# Editing a minibinder against an HxlR-type helix-turn-helix protein

How can a small helical protein fit a surface where charged and oily groups lie side by side? The target, an HTH hxlR-type domain-containing protein from Actinomycetes, presents arginines and acidic residues among aromatic and aliphatic side chains. A binder must cover nonpolar surface while leaving each charge either water or a partner.

Target sequence: MATYDAGMSEATLGNVPFRVDNCSIERTLGIVGEKWTFLVLREAFSGVRRFADMQAATGAPRQVLSARLTRLVEEGLLRKVPYREPGQRQRDEYRLTEMGRDLYPIMVALMHWGDRYLSEPDGPPVLLTHRGCGALIEQRFRCADGHEVAGPLEVTPLPGPGASLTPEARAGSGGS

The starting binder has 72 residues and three helices: SEVERVATVVRARRRAVEEGDEVAPWMLLEYLHRVRRMARETSDPEARRELEELAREVAEIYERLMRLLDER

Modelled complex:
């Protein structure tokens, strides 16, 4: 039974109390949760690396694009790499890091969801297939023992090492 | 212009593929479809012709990328 904790929300999942405000999804959205940020990343996945080319590709106002690129570099999704055209000053281009490239499966999930629920009348414009066998790419949840997980009712959340316990849970039972 | 913006982006993507950068093939294919849509939707015949040529260039870049990946 959850007890009231003044000034903070409480939740219980699987009978273990922990704070709801310690959410990895929220932290991720703090980096990539704006429309311009995903558009920049989409172009970076397409090989667009230079500021002017990014601006042409996204249509973003210059100040917005500068802020997004700065933030993505600060968070480690992009890195600056110097380049020089013949006869010109050295400049920087922006390249995906391994951390940034690891967003690829998330981009695919967004595309598949959009294809299913927001499709155009003629169906999805792109199908992803495995280069080795030609079969459609699917995204499925599996547990560490290989069982397919069909949905949220088959998942039990447990507190991880970084979980924040409520004051009542830390202090033991105390009542109101 | 829109045609000039597309041309700039196509050039940037060709450069990335030619330099061996990791370019996601899916993103090139999606861009091809976007340029083709732009060509169908414009009412300016010259812009349409230019966009259709740019779409062919994107298709060539995509096929070059796929050949390079097959050679690895």
């Amino acid at each position: 039974m959850a007890t009231y904790d003044a000034g903070m929300s409480e939740a219980t999942l699987g009978n273990v109390p922990f704070r709801v405000d310690n959410c990895s999804i929220e932290r991720t959205l703090g980096i990539v949760g704006e429309k311009w940020t995903f558009l920049v990343l989409r172009e970076a996945f397409s090989g667009v690396r230079r500021f002017a080319d990014m601006q042409a590709a996204t249509g973003a106002p210059r100040q917005v694009l500068s802020a997004r690129l700065t933030r993505l570099v600060e968070e480690g999704l992009l890195r600056k790499v110097p380049y020089r055209e013949p006869g010109q000053r050295q400049r920087d281009e922006y390249r995906l890091t391994e951390m940034g490239r690891d967003l690829y499966p998330i981009m695919v999930a967004l595309m598949h969801w959009g294809d299913r629920y927001l499709s155009e009348p003629d169906g999805p414009p792109v199908l992803l297939t495995h280069r080795g066998c030609g079969a459609l790419i699917e995204q499925r949840f599996r547990c560490a023992d290989g069982h397919e997980v069909a949905g949220p009712l088959e998942v039990t959340p447990l507190p991880g090492p970084g979980a924040s316990l409520t004051p009542e849970a830390r202090a033991g039972s105390g009542g109101s | 212009s829109e045609v000039e913006r597309v041309a700039t982006v196509v050039r940037a993507r060709r450069r990335a593929v030619e330099e061996g950068d990791e370019v996601a093939p899916w993103m090139l294919l999606e861009y091809l479809h976007r340029v083709r849509r732009m060509a169908r939707e414009t009412s300016d015949p010259e812009a349409r012709r230019e966009l259709e040529e740019l779409a062919r260039e994107v298709a060539e870049i995509y096929e070059r990328l796929m050949r390079l990946l097959d050679e690895r």

All structures and outcomes here are computed, and none has been checked by experiment. Each variant is made from the running best and compared with it, beginning with the starting design.

## Arginine in place of Glu19, phenylalanine in place of Met27

In the binder's first helix, Glu19 forms a salt bridge with target Arg49. In the second, Met27 lies against target Arg42, Phe45, Ser46 and Met107. What follows from reversing a charge and adding a ring?

Result: The variant outperforms the start in silico and becomes the running best. Phe27 keeps methionine's contacts and adds target Tyr104. Arg19 pairs with target Glu93, though close to Arg49, Arg50 and Arg95, and binder Glu22 gains a backbone hydrogen bond to target Arg49. The ring may fill its site better, but either edit could be responsible.

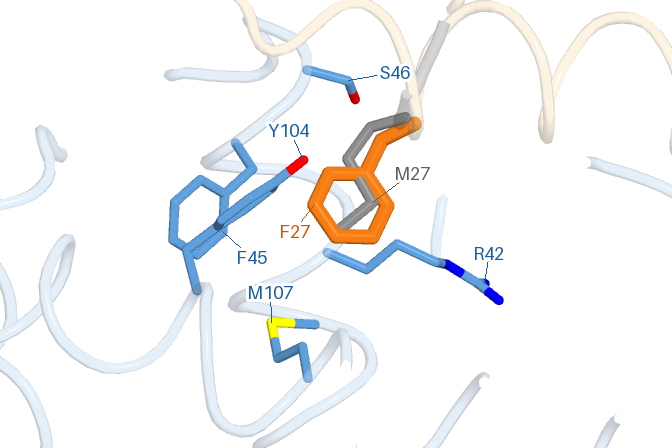
Phenylalanine (orange) in place of Met27 (gray), with target Arg42, Phe45, Ser46, Tyr104 and Met107 (blue). Only one of the repeated predictions is pictured each time, with dashes for its possible hydrogen bonds; the text follows the consensus of the predictions, so the two can differ.

## Glutamine in place of Arg13

Arg13, in the first helix, forms a salt bridge with target Glu43, hydrogen-bonds to Ser46 and touches Val48. How does a shorter, neutral side chain fare?

Result: The edit is predicted to be very helpful and is carried forward. Gln13 keeps only the bond to Ser46, while binder Arg34 now rests against target Arg42. Binder Arg13 and Arg34 had shared Glu43, so removing one may ease a crowding of positive charge.

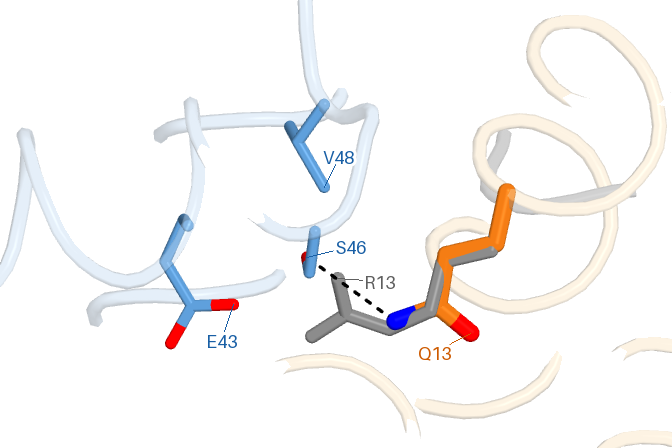
Glutamine in place of Arg13, with target Glu43, Ser46 and Val48.

## Alanine in place of Val23, phenylalanine in place of Leu28, arginine in place of Glu30

Val23, in the loop after the first helix, sits against target Ser46. In the second helix, Leu28 grazes that serine and Glu30 grazes target Val126. Do such modest contacts matter?

Result: The variant underperforms severely in silico and is dropped. It has no reliable predicted placement on the target, so contacts cannot tell us which edit is at fault.

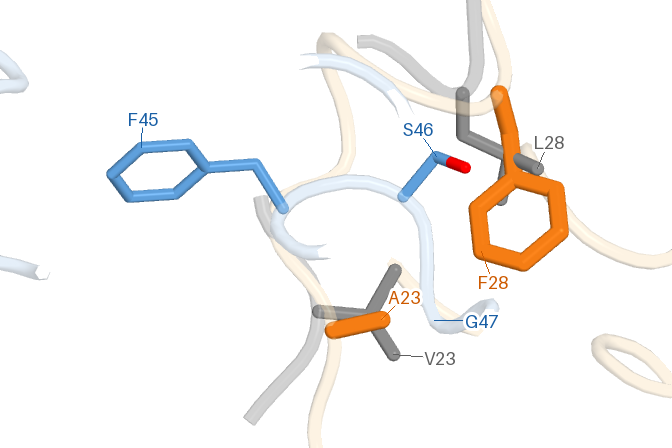
Alanine in place of Val23 and phenylalanine in place of Leu28, overlaid on the earlier pose, with target Phe45, Ser46 and Gly47.

## Glutamine in place of Arg19, glutamate in place of Arg34

Arg19 pairs with target Glu93, and Arg34, in the second helix, with target Glu43. Both also sit near target arginines. Is relief from repulsion worth those salt bridges?

Result: These edits are predicted to be harmful, and both arginines stay. Glu34 pairs with target Arg42, Gln19 only brushes target Arg95, and binder Gln13 loses its bond to target Ser46. The new bridge apparently fails to repay the losses.

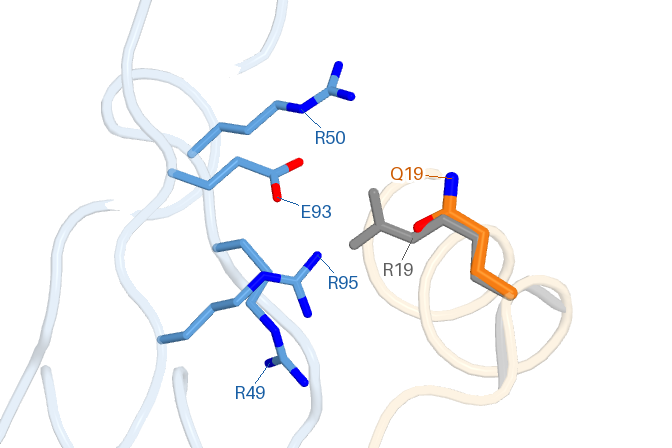
Glutamine in place of Arg19, with target Arg49, Arg50, Glu93 and Arg95.

## Leucine in place of Glu30

Glu30 hardly reaches target Val126. What does a nonpolar side chain do beside that valine?

Result: The edit is predicted to be harmless but brings no clear gain, and is not kept. Leu30 also just skims Val126, probably too lightly to matter, and binder Arg34 stops resting against target Arg42.

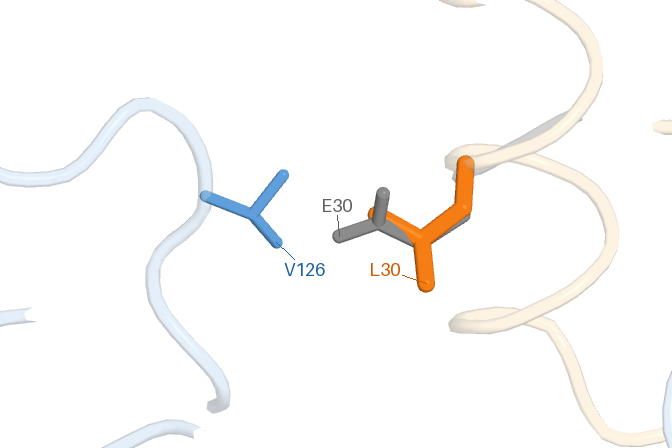
Leucine in place of Glu30, with target Val126.

## Arginine in place of Phe27, glycine in place of Arg34, serine in place of Asp70

Phe27 sits among target Arg42, Phe45, Ser46, Tyr104 and Met107. Arg34 pairs with target Glu43, and Asp70, in the third helix, with target Arg131. What happens when all three change?

Result: The combination is predicted to be very harmful and is discarded. No dependable complex emerges. Losing the ring and two salt-bridging side chains is a plausible cause, and glycine may also loosen the helix.

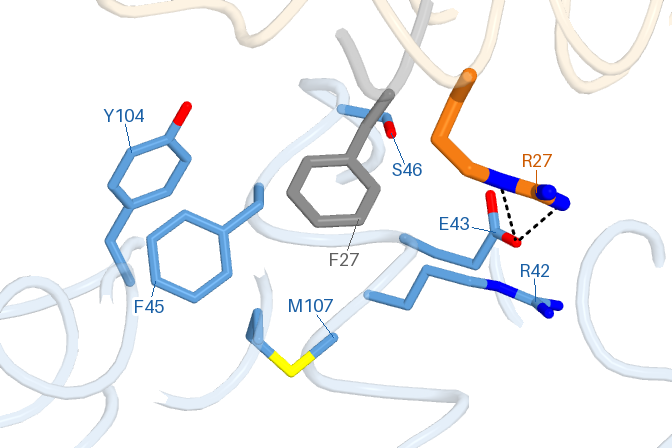
Arginine in place of Phe27, with target Arg42, Glu43, Phe45, Ser46, Tyr104 and Met107.

## Lysine in place of Thr8, serine in place of Ala16, lysine in place of Phe27

Along the first helix, Thr8 touches target Asp53 and Ala56, and Ala16 touches target Gly47. Phe27 reaches target Tyr104 and Met107. How does a more polar face compare?

Result: It underperforms the running best by a wide margin in silico and is set aside. Lys8 gains a salt bridge to Asp53, and Ser16 a hydrogen bond to the Gly47 backbone, but Lys27 loses Tyr104 and Met107. The lost nonpolar contact may outweigh the polar gains.

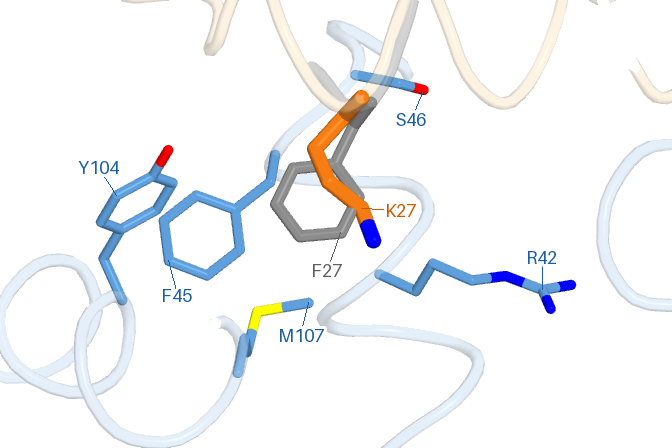
Lysine in place of Phe27, with target Arg42, Phe45, Ser46, Tyr104 and Met107.

## Glutamine in place of Glu57

Glu57, in the binder's third helix, makes no lasting contact with the target. Does its charge count from a distance?

Result: Performance in silico is essentially unchanged, and glutamate stays. Gln57 makes no lasting contact either, which probably explains the indifference.

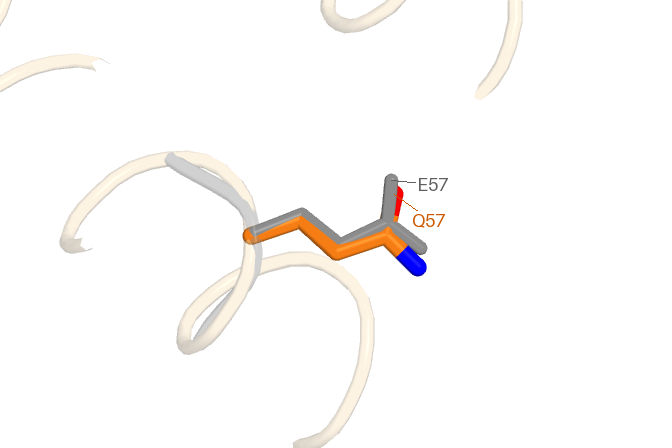
Glutamine in place of Glu57, with no target residue near enough to draw.

## Glutamine in place of Arg34

Arg34 pairs with target Glu43 while leaning on the like-charged target Arg42. Is a neutral side chain better suited here?

Result: This single edit is predicted to be harmful, so Arg34 remains. Gln34 has no salt bridge and scarcely meets Arg42, and binder Gln13 loses its bond to target Ser46. The pairing with Glu43 seems worth the nearby repulsion.

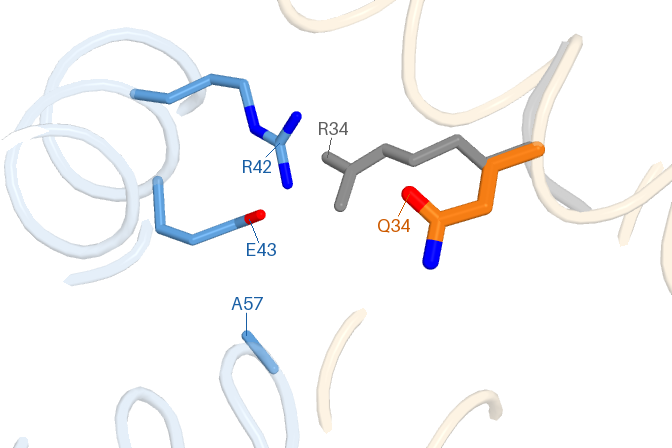
Glutamine in place of Arg34, with target Arg42, Glu43 and Ala57.

## Glutamine in place of Ala24, tryptophan in place of Phe27, lysine in place of Arg34

Loop residue Ala24 touches target Phe45, and their backbones share a hydrogen bond. Phe27 contacts the patch including target Tyr104, and Arg34 pairs with target Glu43. What comes of a longer loop side chain, a larger ring and a different cation?

Result: In silico the variant underperforms heavily, and it is rejected. Gln24 keeps alanine's contacts and reaches Tyr104, but Trp27 loses that tyrosine. Lys34 does not pair with Glu43, and binder Gln13 loses its hydrogen bond. Shape may matter as much as chemical class, though no edit is isolated.

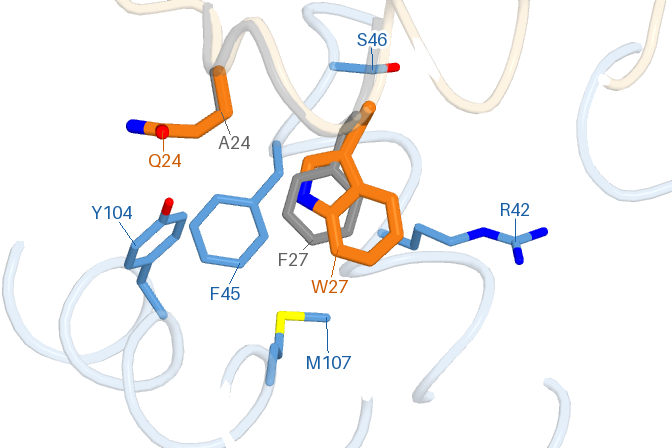
Tryptophan in place of Phe27 and glutamine in place of Ala24, with target Arg42, Phe45, Ser46, Tyr104 and Met107.

## Serine in place of Arg19, aspartate in place of Phe27

Arg19 bridges to target Glu93 amid arginines, and Phe27 has target Arg42 among its neighbors. Does a more negative binder suit these surroundings?

Result: The pair is predicted to be very harmful and is not adopted. The binder's placement becomes uncertain, perhaps because burying a carboxylate beside target Phe45 and Met107 is costly. Losing the Glu93 bridge may contribute.

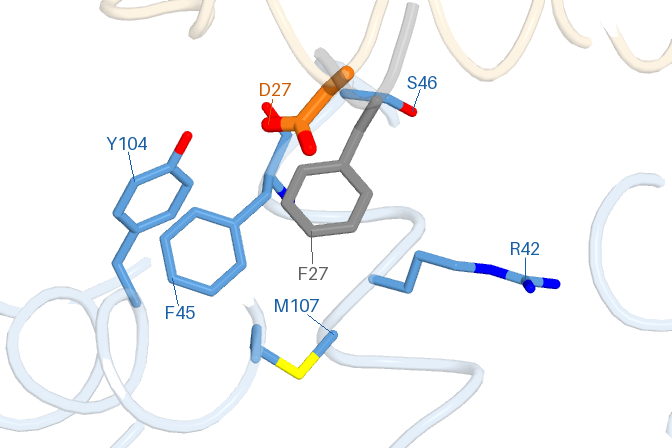
Aspartate in place of Phe27, with target Arg42, Phe45, Ser46, Tyr104 and Met107.

## Glutamine in place of Thr8, glycine in place of Trp26, arginine in place of Glu41

Thr8 touches target Asp53 and Ala56. In the second helix, Trp26 covers target Tyr104, Met107, Val108, Met111 and Leu128, while binder Glu41 has no regular target partner. How do these edits add up?

Result: Together they are predicted to be helpful, and all three enter the running best. Gln8 hydrogen-bonds to target Asp53 and the Ala52 backbone, Gly26 only grazes target Val126 and Leu128, and binder His33 settles against target Pro125. The new bonds may help, but the contacts do not explain why losing so much nonpolar packing is tolerated.

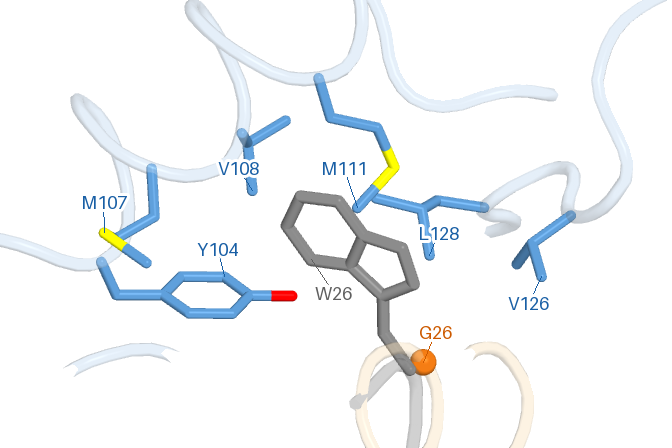
Glycine in place of Trp26, with target Tyr104, Met107, Val108, Met111, Val126 and Leu128.

## Tryptophan in place of His33, tyrosine in place of Arg34

His33, in the second helix, touches target Pro125 and hydrogen-bonds to its backbone. Arg34 pairs with target Glu43. Can two large aromatic residues serve here?

Result: The variant greatly underperforms in silico, leaving the running best unchanged. Trp33 preserves histidine's contacts, but Tyr34 finds no stable partner, and binder Met66 loses target Arg131. The missing salt bridge is a likely contributor.

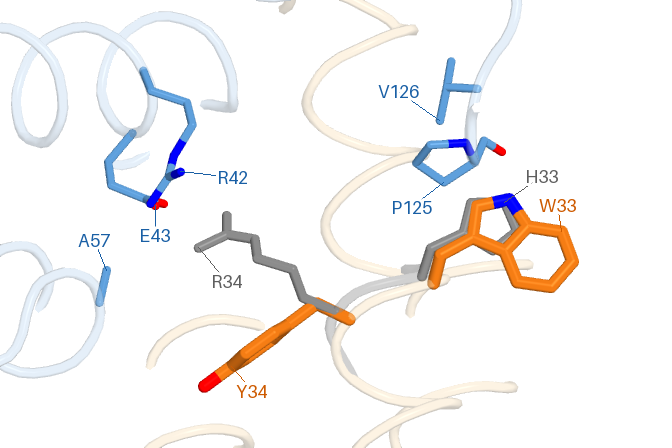
Tryptophan in place of His33 and tyrosine in place of Arg34, with target Arg42, Glu43, Ala57, Pro125 and Val126.

## Phenylalanine in place of Arg5, glutamate in place of Arg15

In the first helix, Arg5 rests on target Ala56, while Arg15 pairs with target Asp53 and lies against Arg50. Which charge belongs between those two neighbors, and does a ring suit position 5?

Result: These edits are predicted to be very harmful and are left behind. No trustworthy placement is found. Glu15 might repel Asp53, but its effect cannot be separated from that of Phe5.

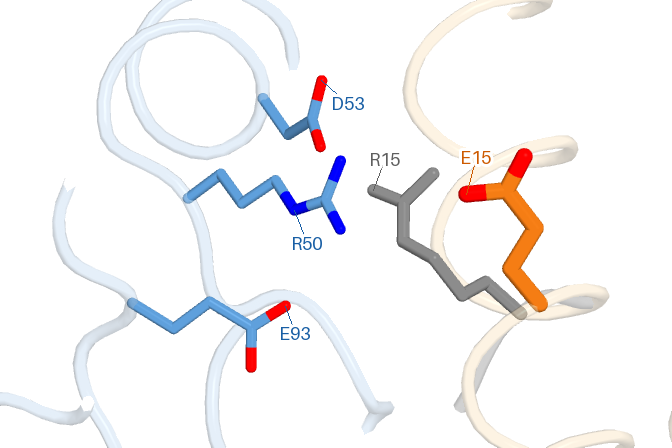
Glutamate in place of Arg15, overlaid on the earlier pose, with target Arg50, Asp53 and Glu93.

## Isoleucine in place of Arg5, valine in place of Phe27

Arg5 meets target Ala56, and Phe27 spans target Phe45, Tyr104 and Met107. How do branched aliphatic side chains fare against these largely nonpolar partners?

Result: The variant underperforms sharply in silico and is not retained. Its position on the target is unresolved. Valine may be too short for the site, and both new residues are beta-branched, which tends to suit helices less well.

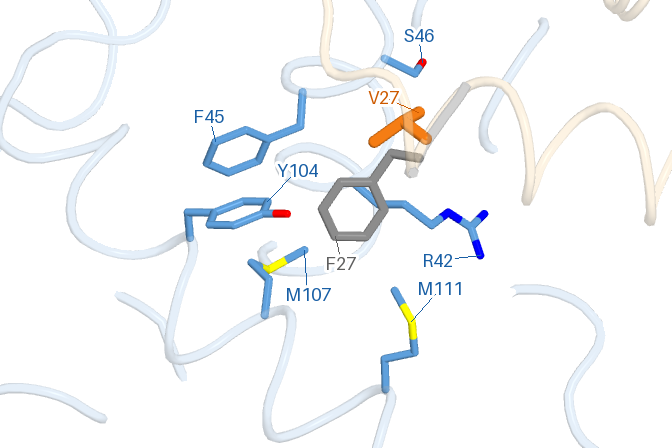
Valine in place of Phe27, overlaid on the earlier pose, with target Arg42, Phe45, Ser46, Tyr104, Met107 and Met111.

## What this target wants from a binder

The overall best design is: SEVERVAQVVRAQRRAVERGDEVAPGFLLEYLHRVRRMARRTSDPEARRELEELAREVAEIYERLMRLLDER

It carries Gln8, Gln13, Arg19, Gly26, Phe27 and Arg41, far outperforms the start in silico, and has a confidently predicted interface.

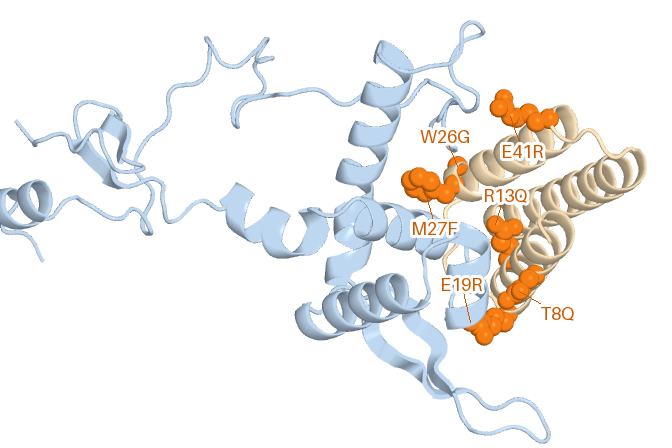
The final complex, with the target pale blue, the binder pale orange and side chains that differ from the start as orange spheres.

The predictions favor phenylalanine at binder position 27, against target Phe45, Tyr104 and Met107. Every variant with a charged residue, valine or tryptophan there fares much worse, though always alongside other edits. Single edits give firmer support to arginine at 34, paired with target Glu43, and to neutral glutamine over a second arginine at 13.

Around this center, the modelled interface uses binder Gln8 and Arg15 as polar partners for target Asp53, and binder Arg19 and Arg37 for target Glu93 and Glu120. The binder's acidic Asp21, Glu22 and Asp70 meet target arginines, while its Ala24 and His33 hydrogen-bond to the target backbone. Bulk at 26 appears dispensable, at least together with Gln8 and Arg41.

The predictions argue against replacing Phe27 or Arg34 and, less certainly, against reversing the charge at 15 or changing positions 23, 28 and 30 together. They favor judging each charge by all its neighbors, since an extra salt bridge does not reliably improve a design.